Designing a small binder for a TOPRIM domain

A surface that mixes exposed leucines with a tyrosine, an arginine and bare backbone poses a double problem. A binder must cover the greasy side chains while offering partners to any polar groups it shields from water. Such a site lay on the OLD protein-like TOPRIM domain-containing protein from Actinomycetota. All structures and outcomes described here were computed, and none was checked by experiment.

Target sequence: MLVEGASDRAAVEALADTQGRSLAADGWAVLPMGGAMSVRRYVGLLGPDGLGLALRGLCDAAEVRFFDRAGMRPADVHVCRPDLEGELIRALGTAGVEAVLDDEGDLRLFRMFQQQPAQRPRTVEQQLHRFLGTTSGRKEHYGRALVLALPADRVPGPLLGLLARG

Starting binder, a minibinder of 82 residues: GMYEELLRILRDPRLSLEEKYERVYRLLRRYDPEAAAEFARSYRREIREHRANREQSIILELVYFVHFVLQVLGEVEERRRR

The two are predicted to dock like this:
């Protein structure tokens, strides 16, 4: 499974945990590529013209072209719109995400963040999206924490598709 | 090119992972000495982590080795693009 970064990997692994699955036991590795521009090299070495392994992708809406140009089938590429954080915020709702922030001890920091002049004209959803991206550690931590907070019937379609038994 | 030679090394079932490391190191020295140096520095850390997780299949170990090679190449390229 080809993903962009550590937050994507954390979310995918958290979802597998909630399903009682070992991805390694199913023969899957989750590879954070560090950027969608690398996807062609991964497909060239791992895919049908390389080692002949099955590939799946998880990407942001803006990144679809890199997977397409690398020769991955659209059915194997799962697209988050606009990105993973956006999918998770919509799935939980702003109140749900704020509850997770509270449980993790970050809600007060978020309330201070909302008071910044640049943040005041933004919606709460936009503020949450930016807050989660302020540090790489927070982005990765909440990639897991938000998935663990999801009701089973609210898992975003791209994540369900990525982990579908095929 | 380099990726064709890399794939030939990766596909060879006669080579152990350590032998693949040595072949990839020599390949990188020919094409990109800076990447070869970074690859050598990072390898001991990476092989330690893989060996600690013995539940993985041989094919998953190879997949993670490919990932490691590509991460080293990406880091070197990123440093050059300043």
């Amino acid at each position: 499974m080809l993903v962009e970064g550590a937050s994507d990997r954390a979310a995918v692994e958290a979802l597998a945990d909630t399903q009682g699955r070992s991805l390694a036991a199913d023969g899957w590795a989750v590879l954070p590529m560090g950027g969608a521009m690398s996807v062609r090299r991964y497909v060239g070495l791992l895919g049908p013209d390389g080692l002949g392994l099955a590939l799946r992708g998880l990407c942001d809406a803006a990144e679809v072209r890199f997977f397409d140009r690398a020769g991955m089938r659209p059915a194997d590429v799962h697209v988050c719109r606009p990105d993973l954080e956006g999918e998770l915020i919509r799935a939980l709702g702003t109140a749900g995400v704020e509850a997770v922030l509270d449980d993790e001890g970050d809600l007060r920091l978020f309330r201070m963040f909302q008071q910044q002049p640049a943040q005041r004209p933004r919606t709460v959803e936009q503020q949450l999206h930016r807050f989660l991206g302020t540090t790489s550690g927070r982005k990765e931590h909440y990639g897991r924490a938000l998935v663990l907070a999801l009701p089973a019937d609210r898992v975003p379609g791209p994540l369900l598709g990525l982990l579908a038994r095929g | 090119g380099m990726y064709e030679e890399l794939l030939r090394i990766l596909r060879d079932p006669r080579l152990s992972l350590e032998e693949k490391y040595e072949r990839v190191y020599r390949l990188l020295r020919r094409y990109d000495p800076e990447a070869a140096a970074e690859f050598a520095r990072s390898y001991r850390r990476e092989i330690r982590e893989h060996r600690a997780n013995r539940e993985q299949s041989i094919i998953l170990e190879l997949v993670y080795f490919v990932h490691f090679v590509l991460q080293v190449l990406g880091e070197v390229e990123e440093r050059r693009r300043r």

The binder met the target with its first and fourth helices. Helix 1 lay against target helix residues R41 and L45 and the loop at D49 and G50. Helix 4 reached from target A24 across strand residues A29 and L31 to Y42 and R41. Each candidate was built from the working design, the best found up to that point, and compared with it.

The first candidate, Y64F/H67L, had a strongly negative predicted effect. Binder Y64 had rested on target A29 and L31, while H67 had touched target L31, P32 and Y42 and hydrogen-bonded to that tyrosine. No reliable complex emerged afterward. Leucine cannot make the hydrogen bond, a plausible cause, although the loss of the hydroxyl at binder position 64 was not tested separately.

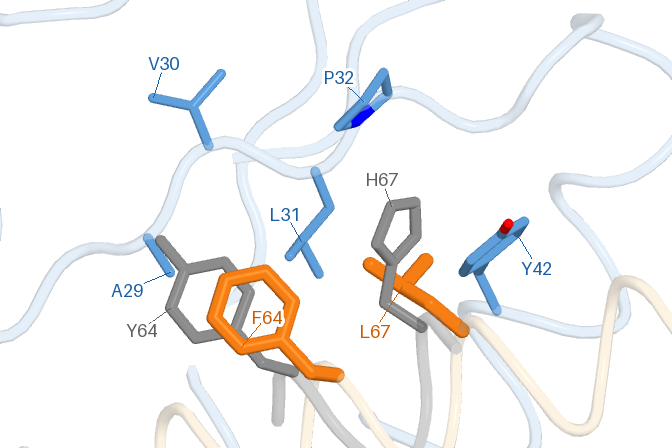
Y64F/H67L near target A29, L31, P32 and Y42, with old side chains gray, new ones orange and target residues blue. In every panel, a dashed line is a polar contact in that particular model; the description keeps to bonds found in a majority of the models.

For G74K/R82Q the predicted effect was positive, and this became the working design. Binder G74 had made no lasting contact, whereas lysine reached from helix 4 to target loop residue G34. Binder position 82 stayed clear of the target in both forms. The added reach, or lysine's greater preference for a helix, may explain the gain, but the replacements were not separated.

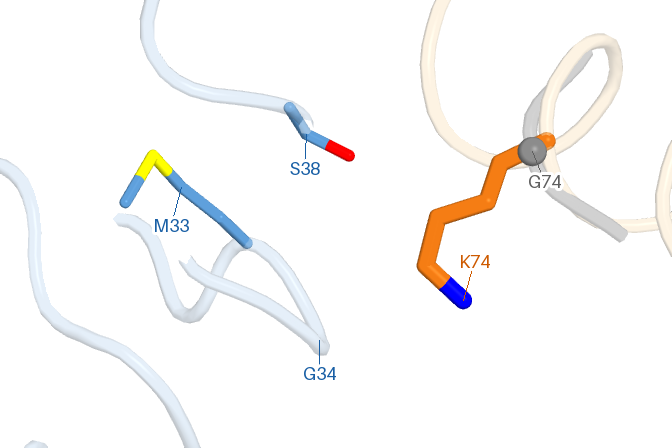
G74K beside target M33, G34 and S38.

V63T/H67L gave a sharply negative predicted effect, and the model could not place the binder with any certainty. Threonine put a hydroxyl where binder V63 had offered a methyl group to target L31, and leucine again removed the hydrogen bond to target Y42. The recurrence of H67L cast suspicion on it without isolating it.

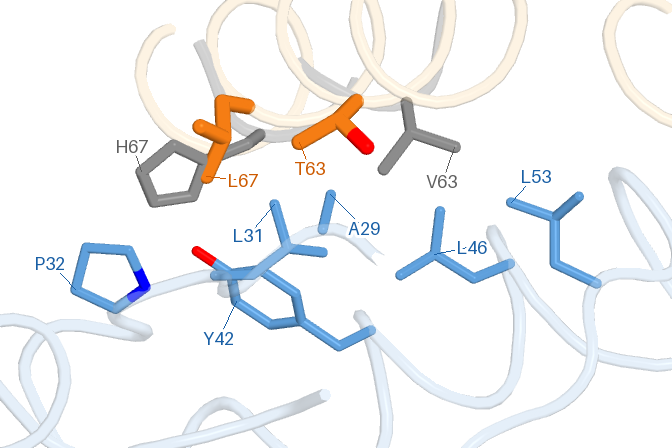
V63T/H67L with target L31, P32 and Y42.

With L7M/I59W/Q71K, the predicted effect was heavily negative. Binder residue 7 shifted from target G50 and L51 to L45, and tryptophan kept the contact of binder I59 with target L53. Binder Q71 had hydrogen-bonded to target Y42 and the backbone of M33, but lysine did neither. Binder Y3 also lost its hydrogen bond, and L6 and K74 their contacts. Losing a well-placed amide, which can both donate and accept hydrogen bonds, probably contributed.

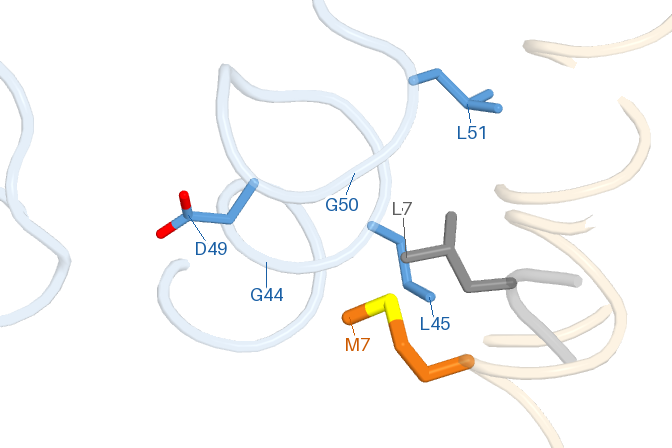
L7M near target L45, G50 and L51.

The predicted effect of R45A/I59Q was neutral, so the working design stood. Binder position 45, in helix 3, did not engage the target before or after. Glutamine gave up the hydrophobic contact between binder I59 and target L53, suggesting that this contact mattered little.

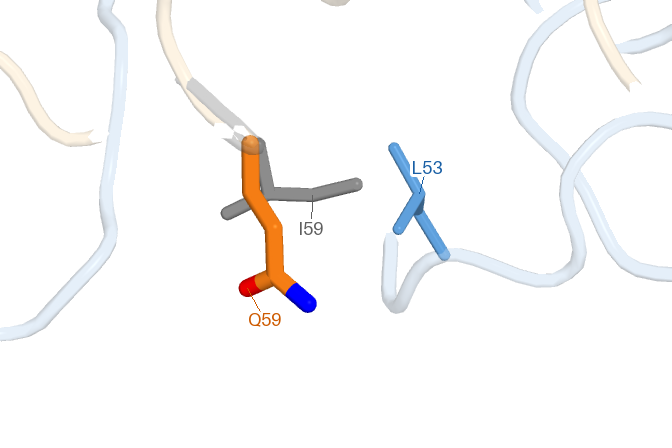
I59Q and target L53.

H67A/K74L had a negative predicted effect. Alanine at binder position 67 still touched target L31 but lost P32 and Y42, including the hydrogen bond. Leucine at binder position 74 met target S38 in place of G34. Binder Q71 gained a hydrogen bond to the target P32 backbone and L10 met target L45, yet these apparently did not make up for the missing ring and lysine.

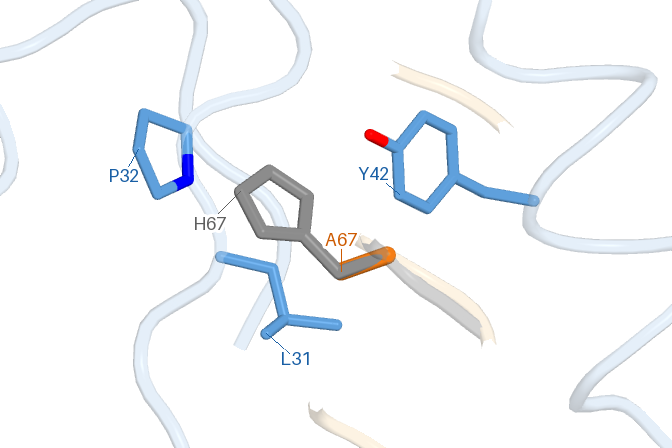
H67A facing target L31, P32 and Y42.

For L60V/Y64T/L70T, the predicted effect was negative. Each replacement shortened a side chain on helix 4. Binder residue 60 kept target A24 but lost W28 and A29, residue 64 withdrew from target A29 and L31, and residue 70 kept target R41 and Y42 but lost L45. Helix 1 lost contacts too. Thinner hydrophobic coverage overall was a likely reason, despite a few new contacts nearby.

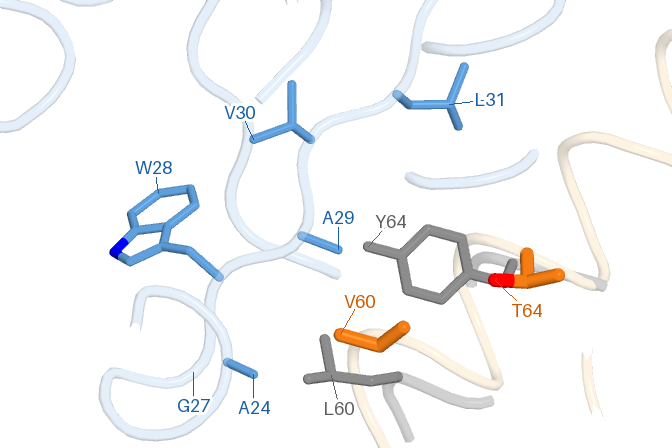
L60V and Y64T near target A24, W28, A29 and L31.

L60F/E77N was neutral in its predicted effect and was not retained. Phenylalanine kept the contacts of binder L60 and added target G27. Asparagine abolished the salt bridge from binder E77 to target R41, and binder Y3 lost its hydrogen bond to the same arginine. Either those polar links were worth little, as is common near solvent, or the larger ring offset their loss.

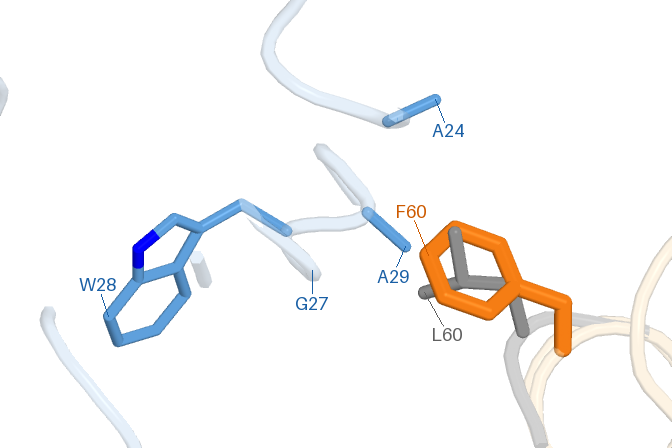
L60F against target A24, G27, W28 and A29.

N53R/Y64H produced a positive predicted effect and was carried forward. Binder position 53 stayed away from the target. Histidine at binder position 64 kept target A29 but released L31, while binder Q56 gained target A24 and L60 lost A29. A smaller polar ring may have suited the edge of the strand, but the contacts did not clearly explain the improvement.

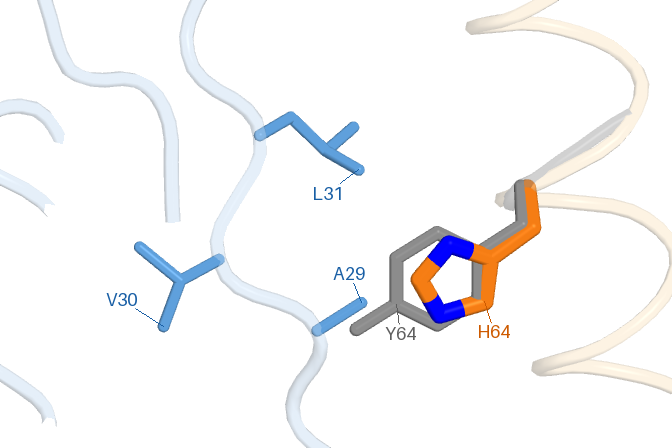
Y64H beside target A29, V30 and L31.

The predicted effect of R8A/S42G was negligible, and the working design was kept. These binder positions, in helices 1 and 3, had no persistent contact with the target in either form, consistent with the lack of change.

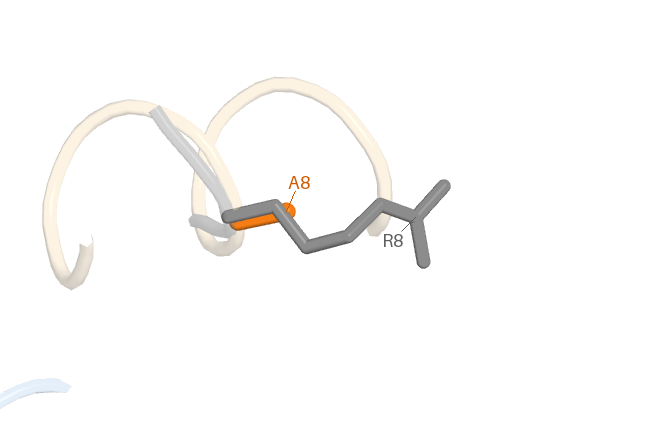
R8A, with no target residue near enough to be drawn.

Y3H/H50Q/Q56K had a positive predicted effect and became the working design. Binder Y3 had hydrogen-bonded to target R41 and leaned on R41 and L45. Histidine left the arginine and settled on target G44 and L45. Binder position 50 remained out of contact, and lysine at 56 dropped the contact with target A24. The compact ring may have fitted the flat spot left by the target's glycine, although the credit belonged to the replacements as a group.

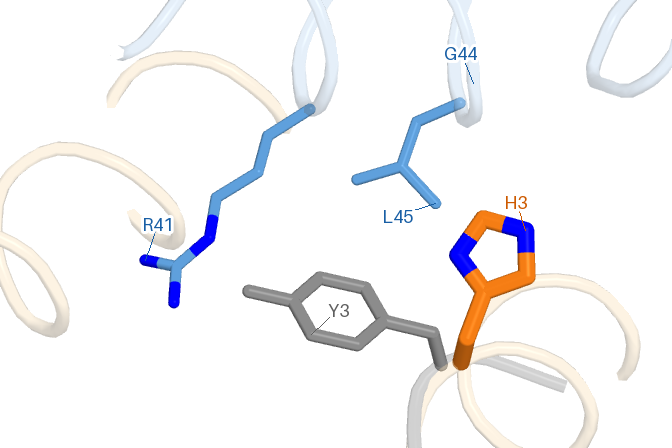
Y3H near target R41, G44 and L45.

For I59Y/L60I/L70V, the predicted effect was roughly neutral, and the candidate was set aside. Binder residue 59 lost target L53, residue 60 lost A24 but kept G27 and W28, and residue 70 lost L45 but kept R41 and Y42. Meanwhile binder L73 closed on target R41, and K74 hydrogen-bonded to the target G34 backbone. These gains may have balanced the losses.

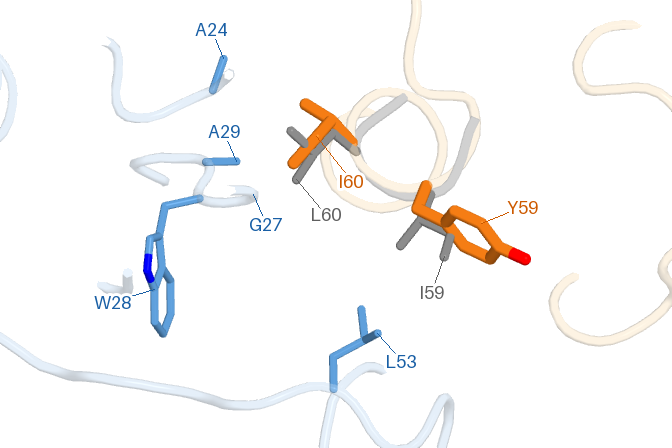
I59Y and L60I with target A24, G27, W28 and L53.

L70M/L73Q brought a large negative predicted effect. Methionine preserved the contacts of binder L70 with target R41, Y42 and L45, and binder residue 73 only grazed R41 before and after. The larger change came in helix 1, where H3 moved from target G44 and L45 to R41, and L6 lost L45. The replacements may have altered how the binder's helices sat together.

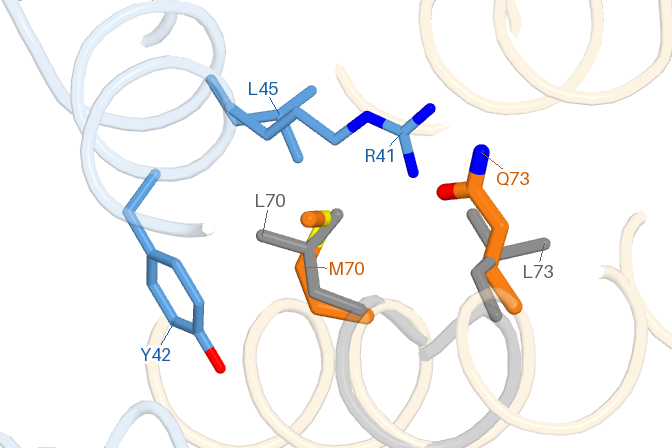
L70M/L73Q near target R41, Y42 and L45.

The predicted effect of E55D/L73Q was strongly negative. Aspartate in the binder's loop made fuller contact with target A24 than glutamate had, and residue 73 still only brushed target R41. Binder L10 gained target L45 and L51, but H3 traded G44 for R41, L7 left G50, and R11 lost its hydrogen bond to the G50 backbone. Helix 1 had shifted in both candidates containing L73Q, hinting that the leucine helped position it.

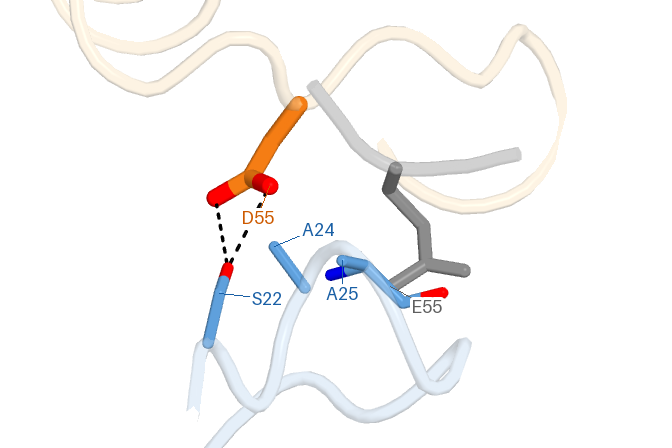
E55D near target S22, A24 and A25, with the old binder superimposed on the new pose.

L6I/R11K had a severely negative predicted effect. Isoleucine lost the contact of binder L6 with target L45, and binder H3 slipped off target G44. Binder R11 had hydrogen-bonded to the backbone of target D49 and G50, whereas lysine merely lay against L45. Arginine's broad guanidinium group can span neighboring carbonyls, so keeping the charge alone was probably insufficient, though the change of shape at position 6 could also have mattered.

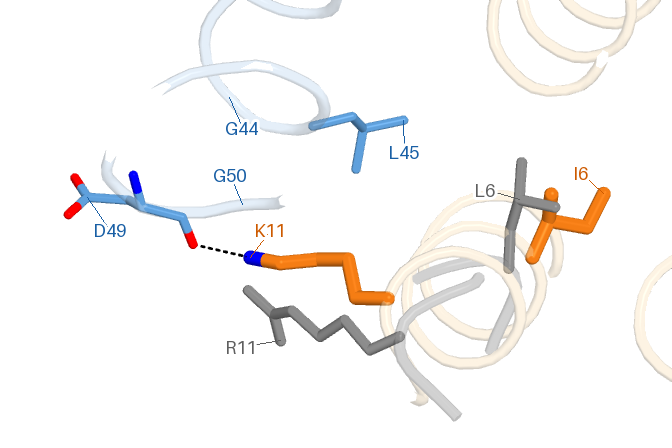
L6I/R11K near target L45, D49 and G50, with the old binder overlaid on the new pose.

With L6F/L7Q/E55R, the predicted effect was deeply negative. Binder residue 6 lost target L45, residue 7 kept L45 but lost G50, and residue 55 lost its slight touch on target A24. Binder H3 swung to target R41, and R11 released the target D49 backbone. The two leucines had likely seated helix 1 in a way that a bulky ring and a polar amide could not.

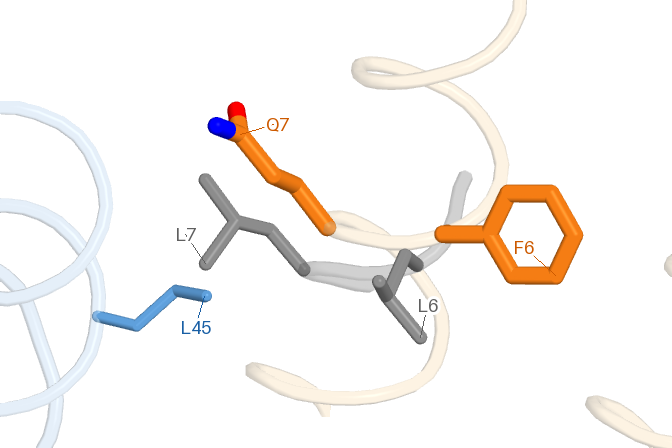
L6F and L7Q beside target L45, with the old binder superimposed on the new pose.

L10Y/E77I gave a strongly negative predicted effect and no dependable model of the complex. Binder L10 had only skimmed target L45 and L51, while E77 had formed the salt bridge with target R41. Because that bridge had been lost without net harm in L60F/E77N, crowding by tyrosine seemed the likelier cause, although isoleucine may have carried its own penalty.

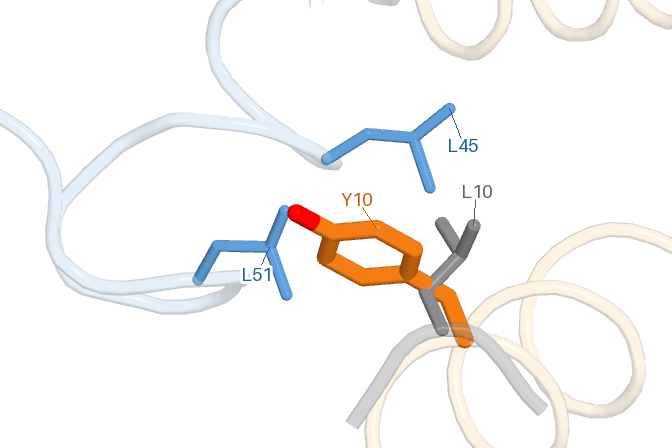
L10Y near target L45 and L51, with the candidate overlaid on the earlier design's pose.

The best design overall combined G74K/R82Q, N53R/Y64H and Y3H/H50Q/Q56K. Its predicted interface was confidently modelled and far better than that of the starting binder.

Final sequence: GMHEELLRILRDPRLSLEEKYERVYRLLRRYDPEAAAEFARSYRREIREQRARREKSIILELVHFVHFVLQVLKEVEERRRQ

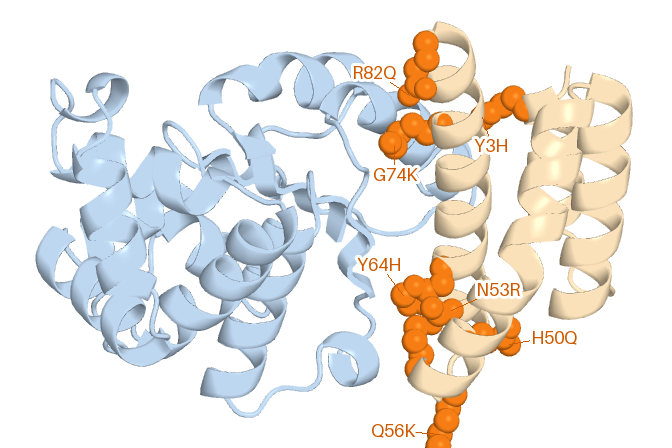
The final complex, with the target pale blue, the binder pale orange and side chains differing from the start shown as orange spheres.

Taken together, the predictions favored hydrophobic cover with precisely placed polar groups. On the binder's helix 4, V63, V66, L62 and L70 covered target L31, L46, L51 and L45, while H67 and Q71 hydrogen-bonded to target Y42 and Q71 also to the M33 backbone. On helix 1, the predictions favored leucines at 6 and 7 against target L45, and arginine at 11 for the backbone of target D49 and G50. Histidines at binder positions 3 and 64 and lysine at 74 accompanied the gains. Binder position 59 was permissive, position 60 accepted other large hydrophobic residues, and the salt bridge from 77 appeared dispensable. Although no replacement was tested alone, the predictions argued against removing the hydrogen-bonding groups at binder positions 11, 67 and 71, reshaping the leucines at 6 and 7, enlarging residue 10, or making residue 73 polar.